Nanobody design against ribonuclease P protein component 4

The target was ribonuclease P protein component 4 from Methanolacinia.

Target sequence: MAPRRNKNTERKIAEERIERLFEAAHTVYEKDPSLSGRYVILAIKIAMKYRVKIPDRYRHSYCRKCFSFFSPGNNTRTRINSGKVTLTCTNCGYIRRYPIKERR

Starting nanobody, numbered sequentially along the chain: QVQLVESGGGLVQAGGSLRLSCAASGSVSSDDIMGWYRQAPGKQRELVAAIFPGSITYYADSVKGRFTISRDNAKNTVYLQMNSLKPGDTAVYYCNLNSFGINDDYDYWGQGTQVTVSS

In silico complex, binder last:
């Protein structure tokens, strides 16, 4: 057993898999949007299984209702009013609002 | 603040069924992911089932086809129907509510409910 298999090692592997899955979701979106969404769902399942966080940069990269990967200009509509972002998923109609300055 | 209260655990014979309930109270969002984890003595807590917004579900391989997770958003309650129970399902089952990347990360756990499956 050359590699040490403990919680920290499993969590680091899970983090790498999550990163690769979001990269893959971005890459395949134009060819296969359904597969792209499935990669997003798999990334979240891995995060739940190993109790690791989704990196902040992906927090707004998918629809929280239908889990479509967001490709700007293709399946999202974004409006900014009074320091708040309104993000609409054009695939399912879900609307999400969040403050521009609140990240954590 | 969120509180999670599990119920429905107990002693059952192998092959039997139980239905777990977890009622969430407080500042709960329908965008939160809810799920069930379990922990047997001397083992790590493991994810059993989860339900996402939009009724997307996850099941551990060991429970697929036997367990069904469902959610009533109006009651902020998640259920785990456990059929064809095996002695290996014996554990404390914990309800979990997690934000997973909305505005603030938060992670709430119930106190757990014991499920014991006798052979």
């Amino acid at each position: 057993m050359a590699p040490r298999r403990n919680k920290n090692t499993e969590r680091k592997i899970a983090e790498e898999r999550i990163e690769r899955l979001f990269e893959a979701a971005h890459t395949v979106y134009e060819k296969d949007p359904s597969l792209s969404g499935r990669y997003v769902i798999l990334a979240i399942k891995i995060a739940m299984k190993y109790r690791v966080k989704i990196p902040d940069r992906y927090r707004h990269s998918y629809c929280r209702k239908c889990f479509s990967f967001f490709s700007p200009g293709n399946n999202t509509r974004t409006r900014i009013n009074s320091g708040k972002v309104t993000l609409t998923c054009t695939n399912c109609g879900y609307i999400r609002r969040y403050p521009i300055k609140e990240r954590r | 603040q969120v509180q999670l209260v599990e119920s429905g655990g107990g002693l059952v014979q192998a092959g039997g069924s139980l239905r777990l309930s977890c009622a969430a109270s407080g500042s709960v969002s329908s965008d939160d992911i809810m799920g069930w984890y379990r922990q047997a003595p001397g083992k790590q807590r493991e994810l059993v089932a989860a339900i996402f917004p939009g009724s997307i579900t996850y099941y551990a391989d060991s429970v697929k086809g036997r367990f069904t997770i469902s959610r009533d958003n109006a009651k902020n309650t998640v259920y785990l129907q456990m059929n064809s129970l095996k002695p290996g399902d014996t554990a404390v089952y914990y309800c979990n509510l997690n934000s997973f990347g909305i505005n603030d990360d938060y992670d709430y756990w119930g106190q757990g409910t014991q499920v014991t499956v006798s052979s």

All structures and binding outcomes here were computed, and none was checked by experiment.

The first candidate combined the nanobody mutations I56G and G101S and was predicted to bind worse than the starting template. I56 in CDR2 had rested against the target's I41 and F67, while G101 in CDR3 only grazed its R59. Glycine removes a hydrophobic side chain, a plausible cost, but no reliable complex emerged to confirm this.

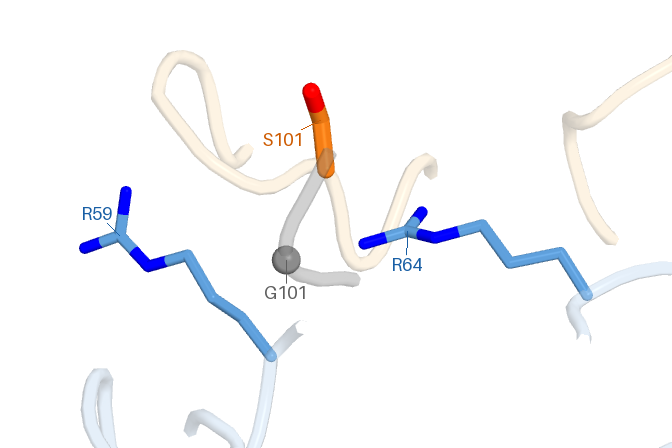
G101S near target R59 and R64, with the old side chain gray, the new one orange and target residues blue. Only one of the repeated predictions is pictured each time, with dashes for its possible hydrogen bonds; the text follows the consensus of the predictions, so the two can differ.

Y58W with G101L gave a large predicted loss. Y58 in CDR2 had lain against the target's K45. Both replacements add bulk and may have crowded the interface, although the binding mode was too uncertain to tell.

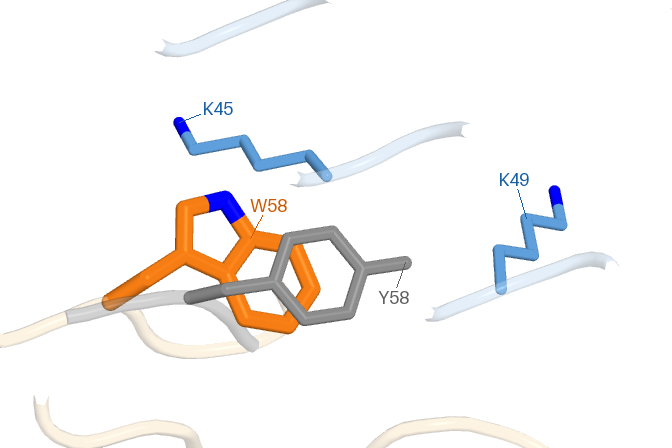
Y58W with target K45 and K49.

Y58D alone was expected to enhance affinity and became the template. Aspartate kept the contact with the target's K45, and its negative charge probably suited that lysine better than an aromatic ring, although no salt bridge was seen. The gain came despite binder D105 moving near the similarly charged target D56.

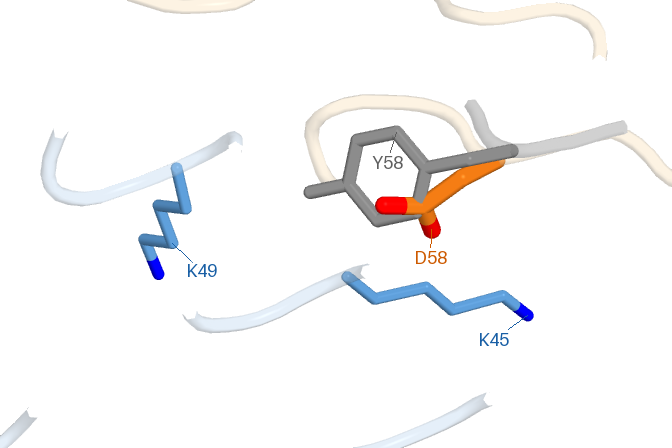
Y58D beside target K45 and K49.

With D31G and D58L, predicted affinity fell sharply. D31 in CDR1 had formed salt bridges with the target's R64 and K65 and a hydrogen bond to its Y94, whereas glycine merely brushed R64. L58 still touched target K45, but without a charge. Either lost carboxylate could have mattered on this basic surface.

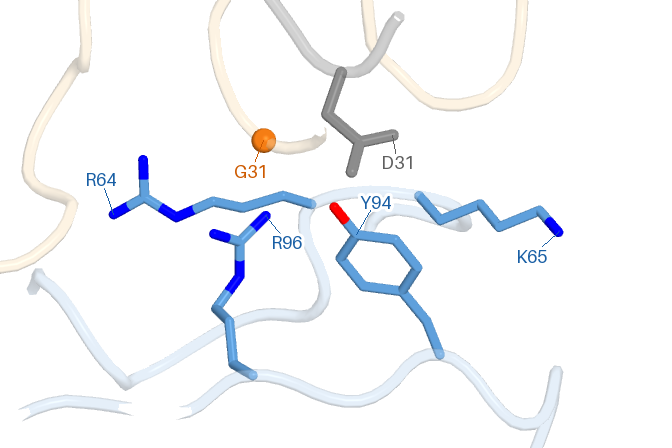
D31G with target R64, K65, Y94 and R96.

F52D with D107E scored far below the template. F52 in CDR2 had nestled among the target's I44, K45, M48 and F67, and D107 in CDR3 had formed a salt bridge with its R51. The new complex could not be modelled confidently. Placing a charge in that largely hydrophobic patch seemed the likelier cause, since glutamate preserves the charge at 107.

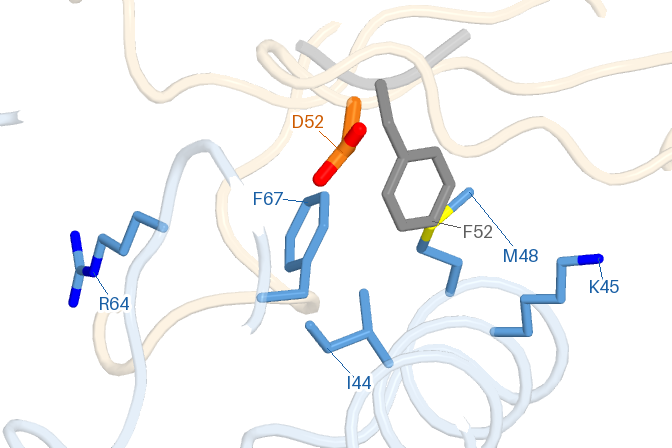
F52D among target I44, K45, M48, R64 and F67.

I102F in CDR3 left predicted affinity about unchanged. Like isoleucine, phenylalanine leaned on the target's R64, and it added a hydrogen bond involving the backbone. The position apparently had room for a ring but gained little from it, and the template stayed.

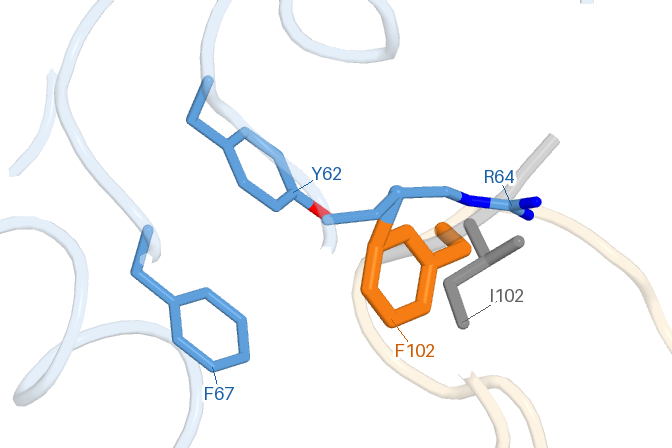
I102F near target Y62, R64 and F67.

The CDR3 pair N96G and D107N was predicted to bind much worse. Binder N96 had been in marginal contact with the target's R51, and D107 had paired with its charge. Asparagine cannot keep that salt bridge and glycine may loosen the loop, but without a dependable structure the cause stayed open.

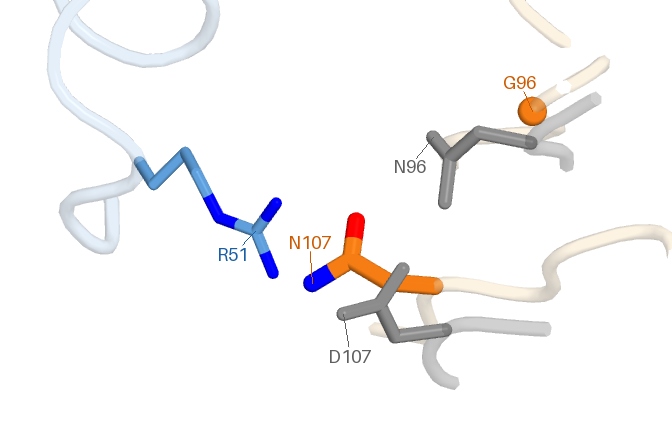
N96G and D107N around target R51.

F100R, also in CDR3, scored about level with the template and was not kept. It traded packing against the target's A47 and M48 for a positive charge near its R51. Both changes look unfavorable, so the contacts did not explain the tolerance.

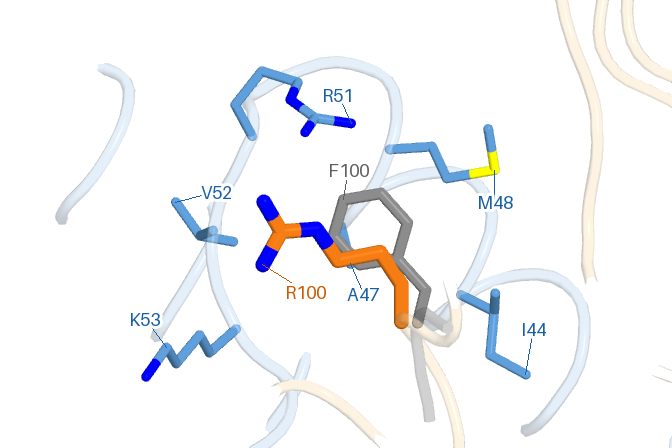
F100R with target I44, A47, M48 and R51.

F52M with F100L brought a predicted gain, and both entered the template. M52 retained the target's I44 and F67, while L100 met its I44 and M48 and made a backbone hydrogen bond to R64. Binder P53 gained contact with target K65, and the repulsion between binder D105 and target D56 disappeared. Flexible aliphatic side chains may have fitted better than rings, though neither mutation was tested alone.

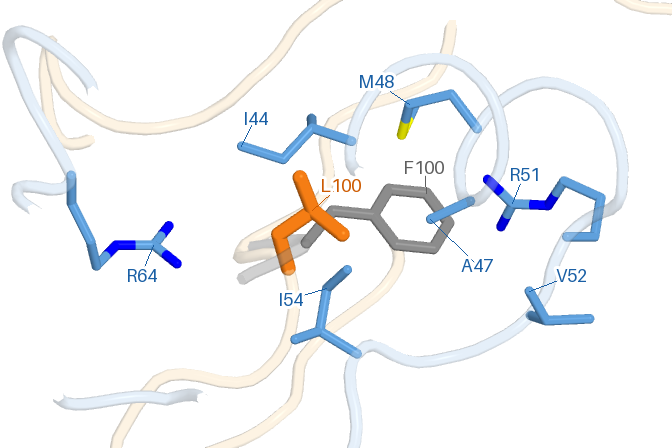
F100L with target I44, M48, I54 and R64.

I33V with the reversion D58Y was expected to reduce affinity greatly. V33 in CDR1 still touched the target's M48 and Y58 its K45, while binder A50 gained contact with M48 and L100 lost it. The result fitted the earlier preference for aspartate at 58, but the shorter valine may have contributed.

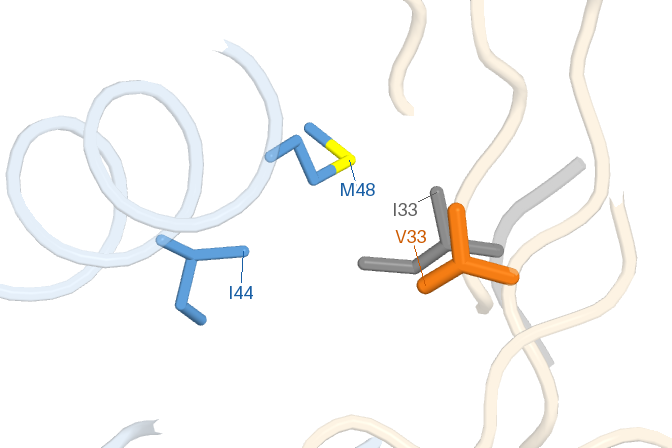
I33V beside target I44 and M48.

Predicted affinity fell steeply with P53M and I102F. P53 in CDR2 had touched the target's K65 and F67, whereas methionine exchanged F67 for Y94. Position 102 kept target R64 and swapped target R96 for R59. Because I102F had been neutral on an earlier template, losing the loop-stiffening proline was the stronger suspect.

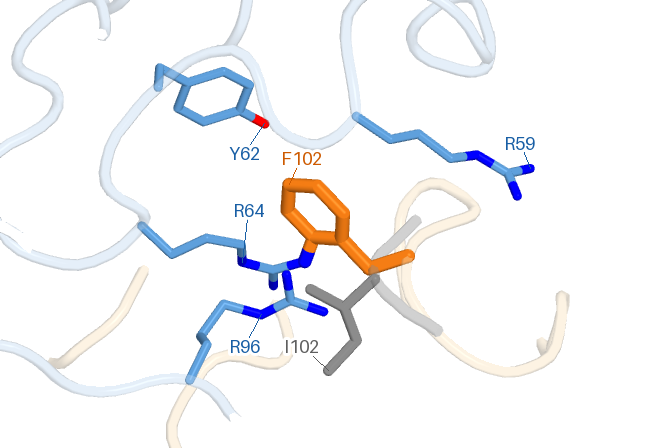
I102F among target R59, Y62, R64 and R96.

G54R in CDR2 made little difference to predicted binding and was set aside. Glycine had scarcely reached the target's K65, and arginine lay against its C66. Binder L47 and L100 lost contact with target M48, perhaps offsetting any benefit.

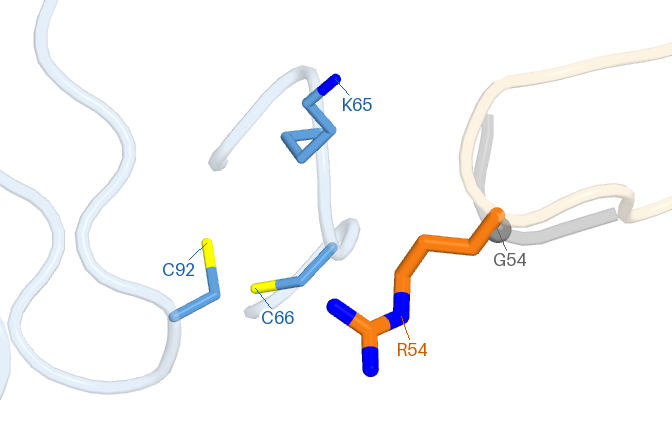
G54R near target K65, C66 and C92.

P53M together with G54R produced a large predicted loss. The nanobody shifted, placing M53 against the target's I44, Y62, R64 and F67 and leaving R54 just within reach of its Y94. Hydrogen bonds from binder D31 to target Y94 and from binder Y37 to the target M48 backbone were lost. Since G54R alone was tolerated, the comparison pointed to P53M.

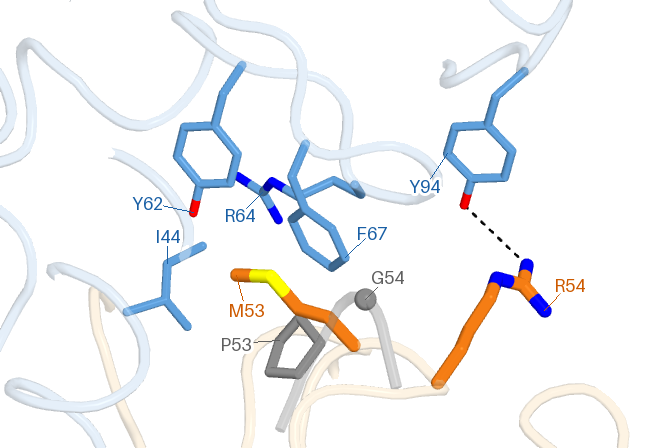
P53M and G54R with target I44, Y62, R64, F67 and Y94, the old binder laid onto the new pose.

P53M with I56V likewise scored far below the template. M53 left the target's K65 and F67 for Y94, and V56 kept target F67 but exchanged I41 for K45. The nanobody moved and lost the same hydrogen bonds, suggesting that proline helped hold CDR2 in its binding shape.

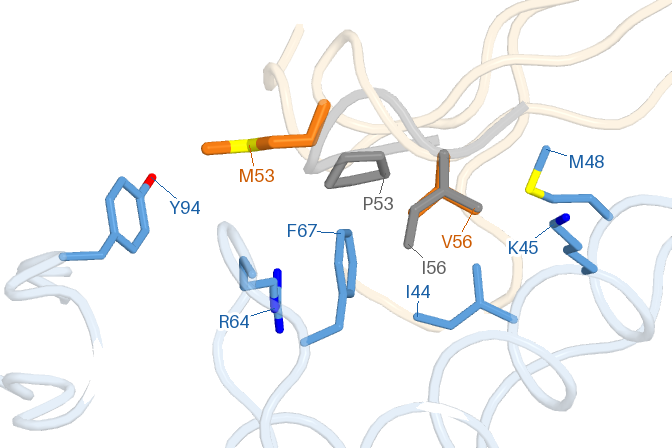
P53M and I56V with target I44, K45, F67 and Y94, the old binder laid onto the new pose.

With S99N and D107G in CDR3, predicted affinity rose, and this candidate became the template. Neither new residue touched the target consistently, so S99's backbone hydrogen bond to target R64 and D107's salt bridge to target R51 were gone. Instead, binder L100 made a backbone-to-backbone hydrogen bond with target I54, and framework R45 made a backbone hydrogen bond to target R51. The pair may have let CDR3 settle differently. The salt bridge was dispensable here, so its loss need not explain the earlier D107N result.

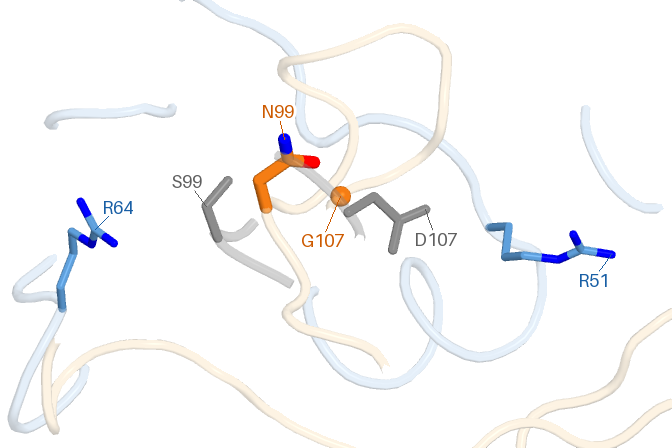
S99N and D107G with target R51 and R64.

P53M and I102F, applied to this template, were predicted to bind far worse. P53 had contacted the target's K65 and F67, and I102 its R59, but neither replacement held a stable contact. The nanobody was displaced, and its L100 left target I44. The reshaped interface apparently still depended on proline.

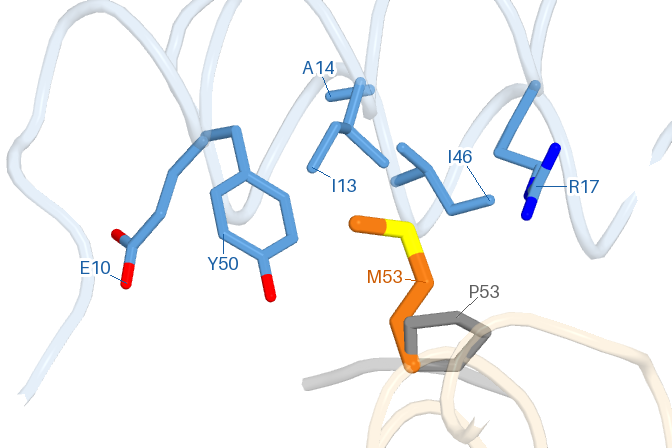
P53M with target E10, I13, A14, R17, I46 and Y50, the old binder laid onto the new pose.

The best design carried F52M, Y58D, S99N, F100L and D107G. It had a confidently modelled interface and was predicted to bind far better than the start.

Final sequence: QVQLVESGGGLVQAGGSLRLSCAASGSVSSDDIMGWYRQAPGKQRELVAAIMPGSITDYADSVKGRFTISRDNAKNTVYLQMNSLKPGDTAVYYCNLNNLGINDDYGYWGQGTQVTVSS

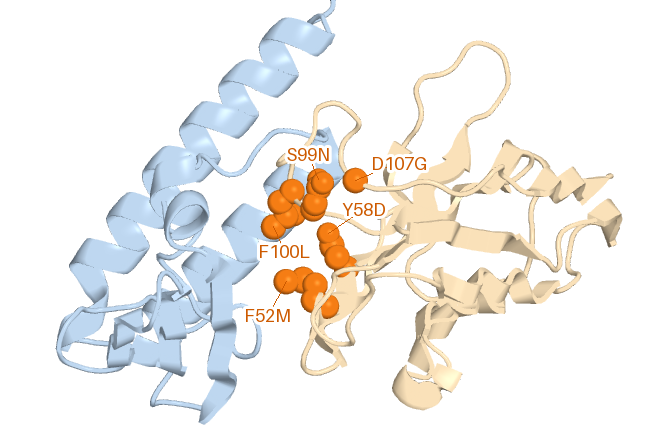
The final complex, with the target pale blue, the binder pale orange and side chains changed from the start as orange spheres.

The predictions favored hydrophobic side chains over the target's I41, I44, M48, I54 and F67, supplied by binder L47, A50, M52, P53, I56 and L100. Aspartate was preferred at binder position 58, beside target K45, and D31 stayed against target Y94. Aromatic residues covered the target's R51: framework Y37 and W109, and Y106 in CDR3. The tyrosines also hydrogen-bonded to the target's backbone, as did the main chain of L100.

Binder positions 54 and 102 tolerated larger side chains without predicted benefit. The changes to avoid were chiefly methionine in place of P53 and, on evidence from paired mutations only, aspartate at 52, glycine at 31 or 56, and a larger residue at 101. Overall, the predictions favored a snug hydrophobic center, a rigid proline in CDR2 and a well-placed negative charge, without requiring a salt bridge to every basic residue.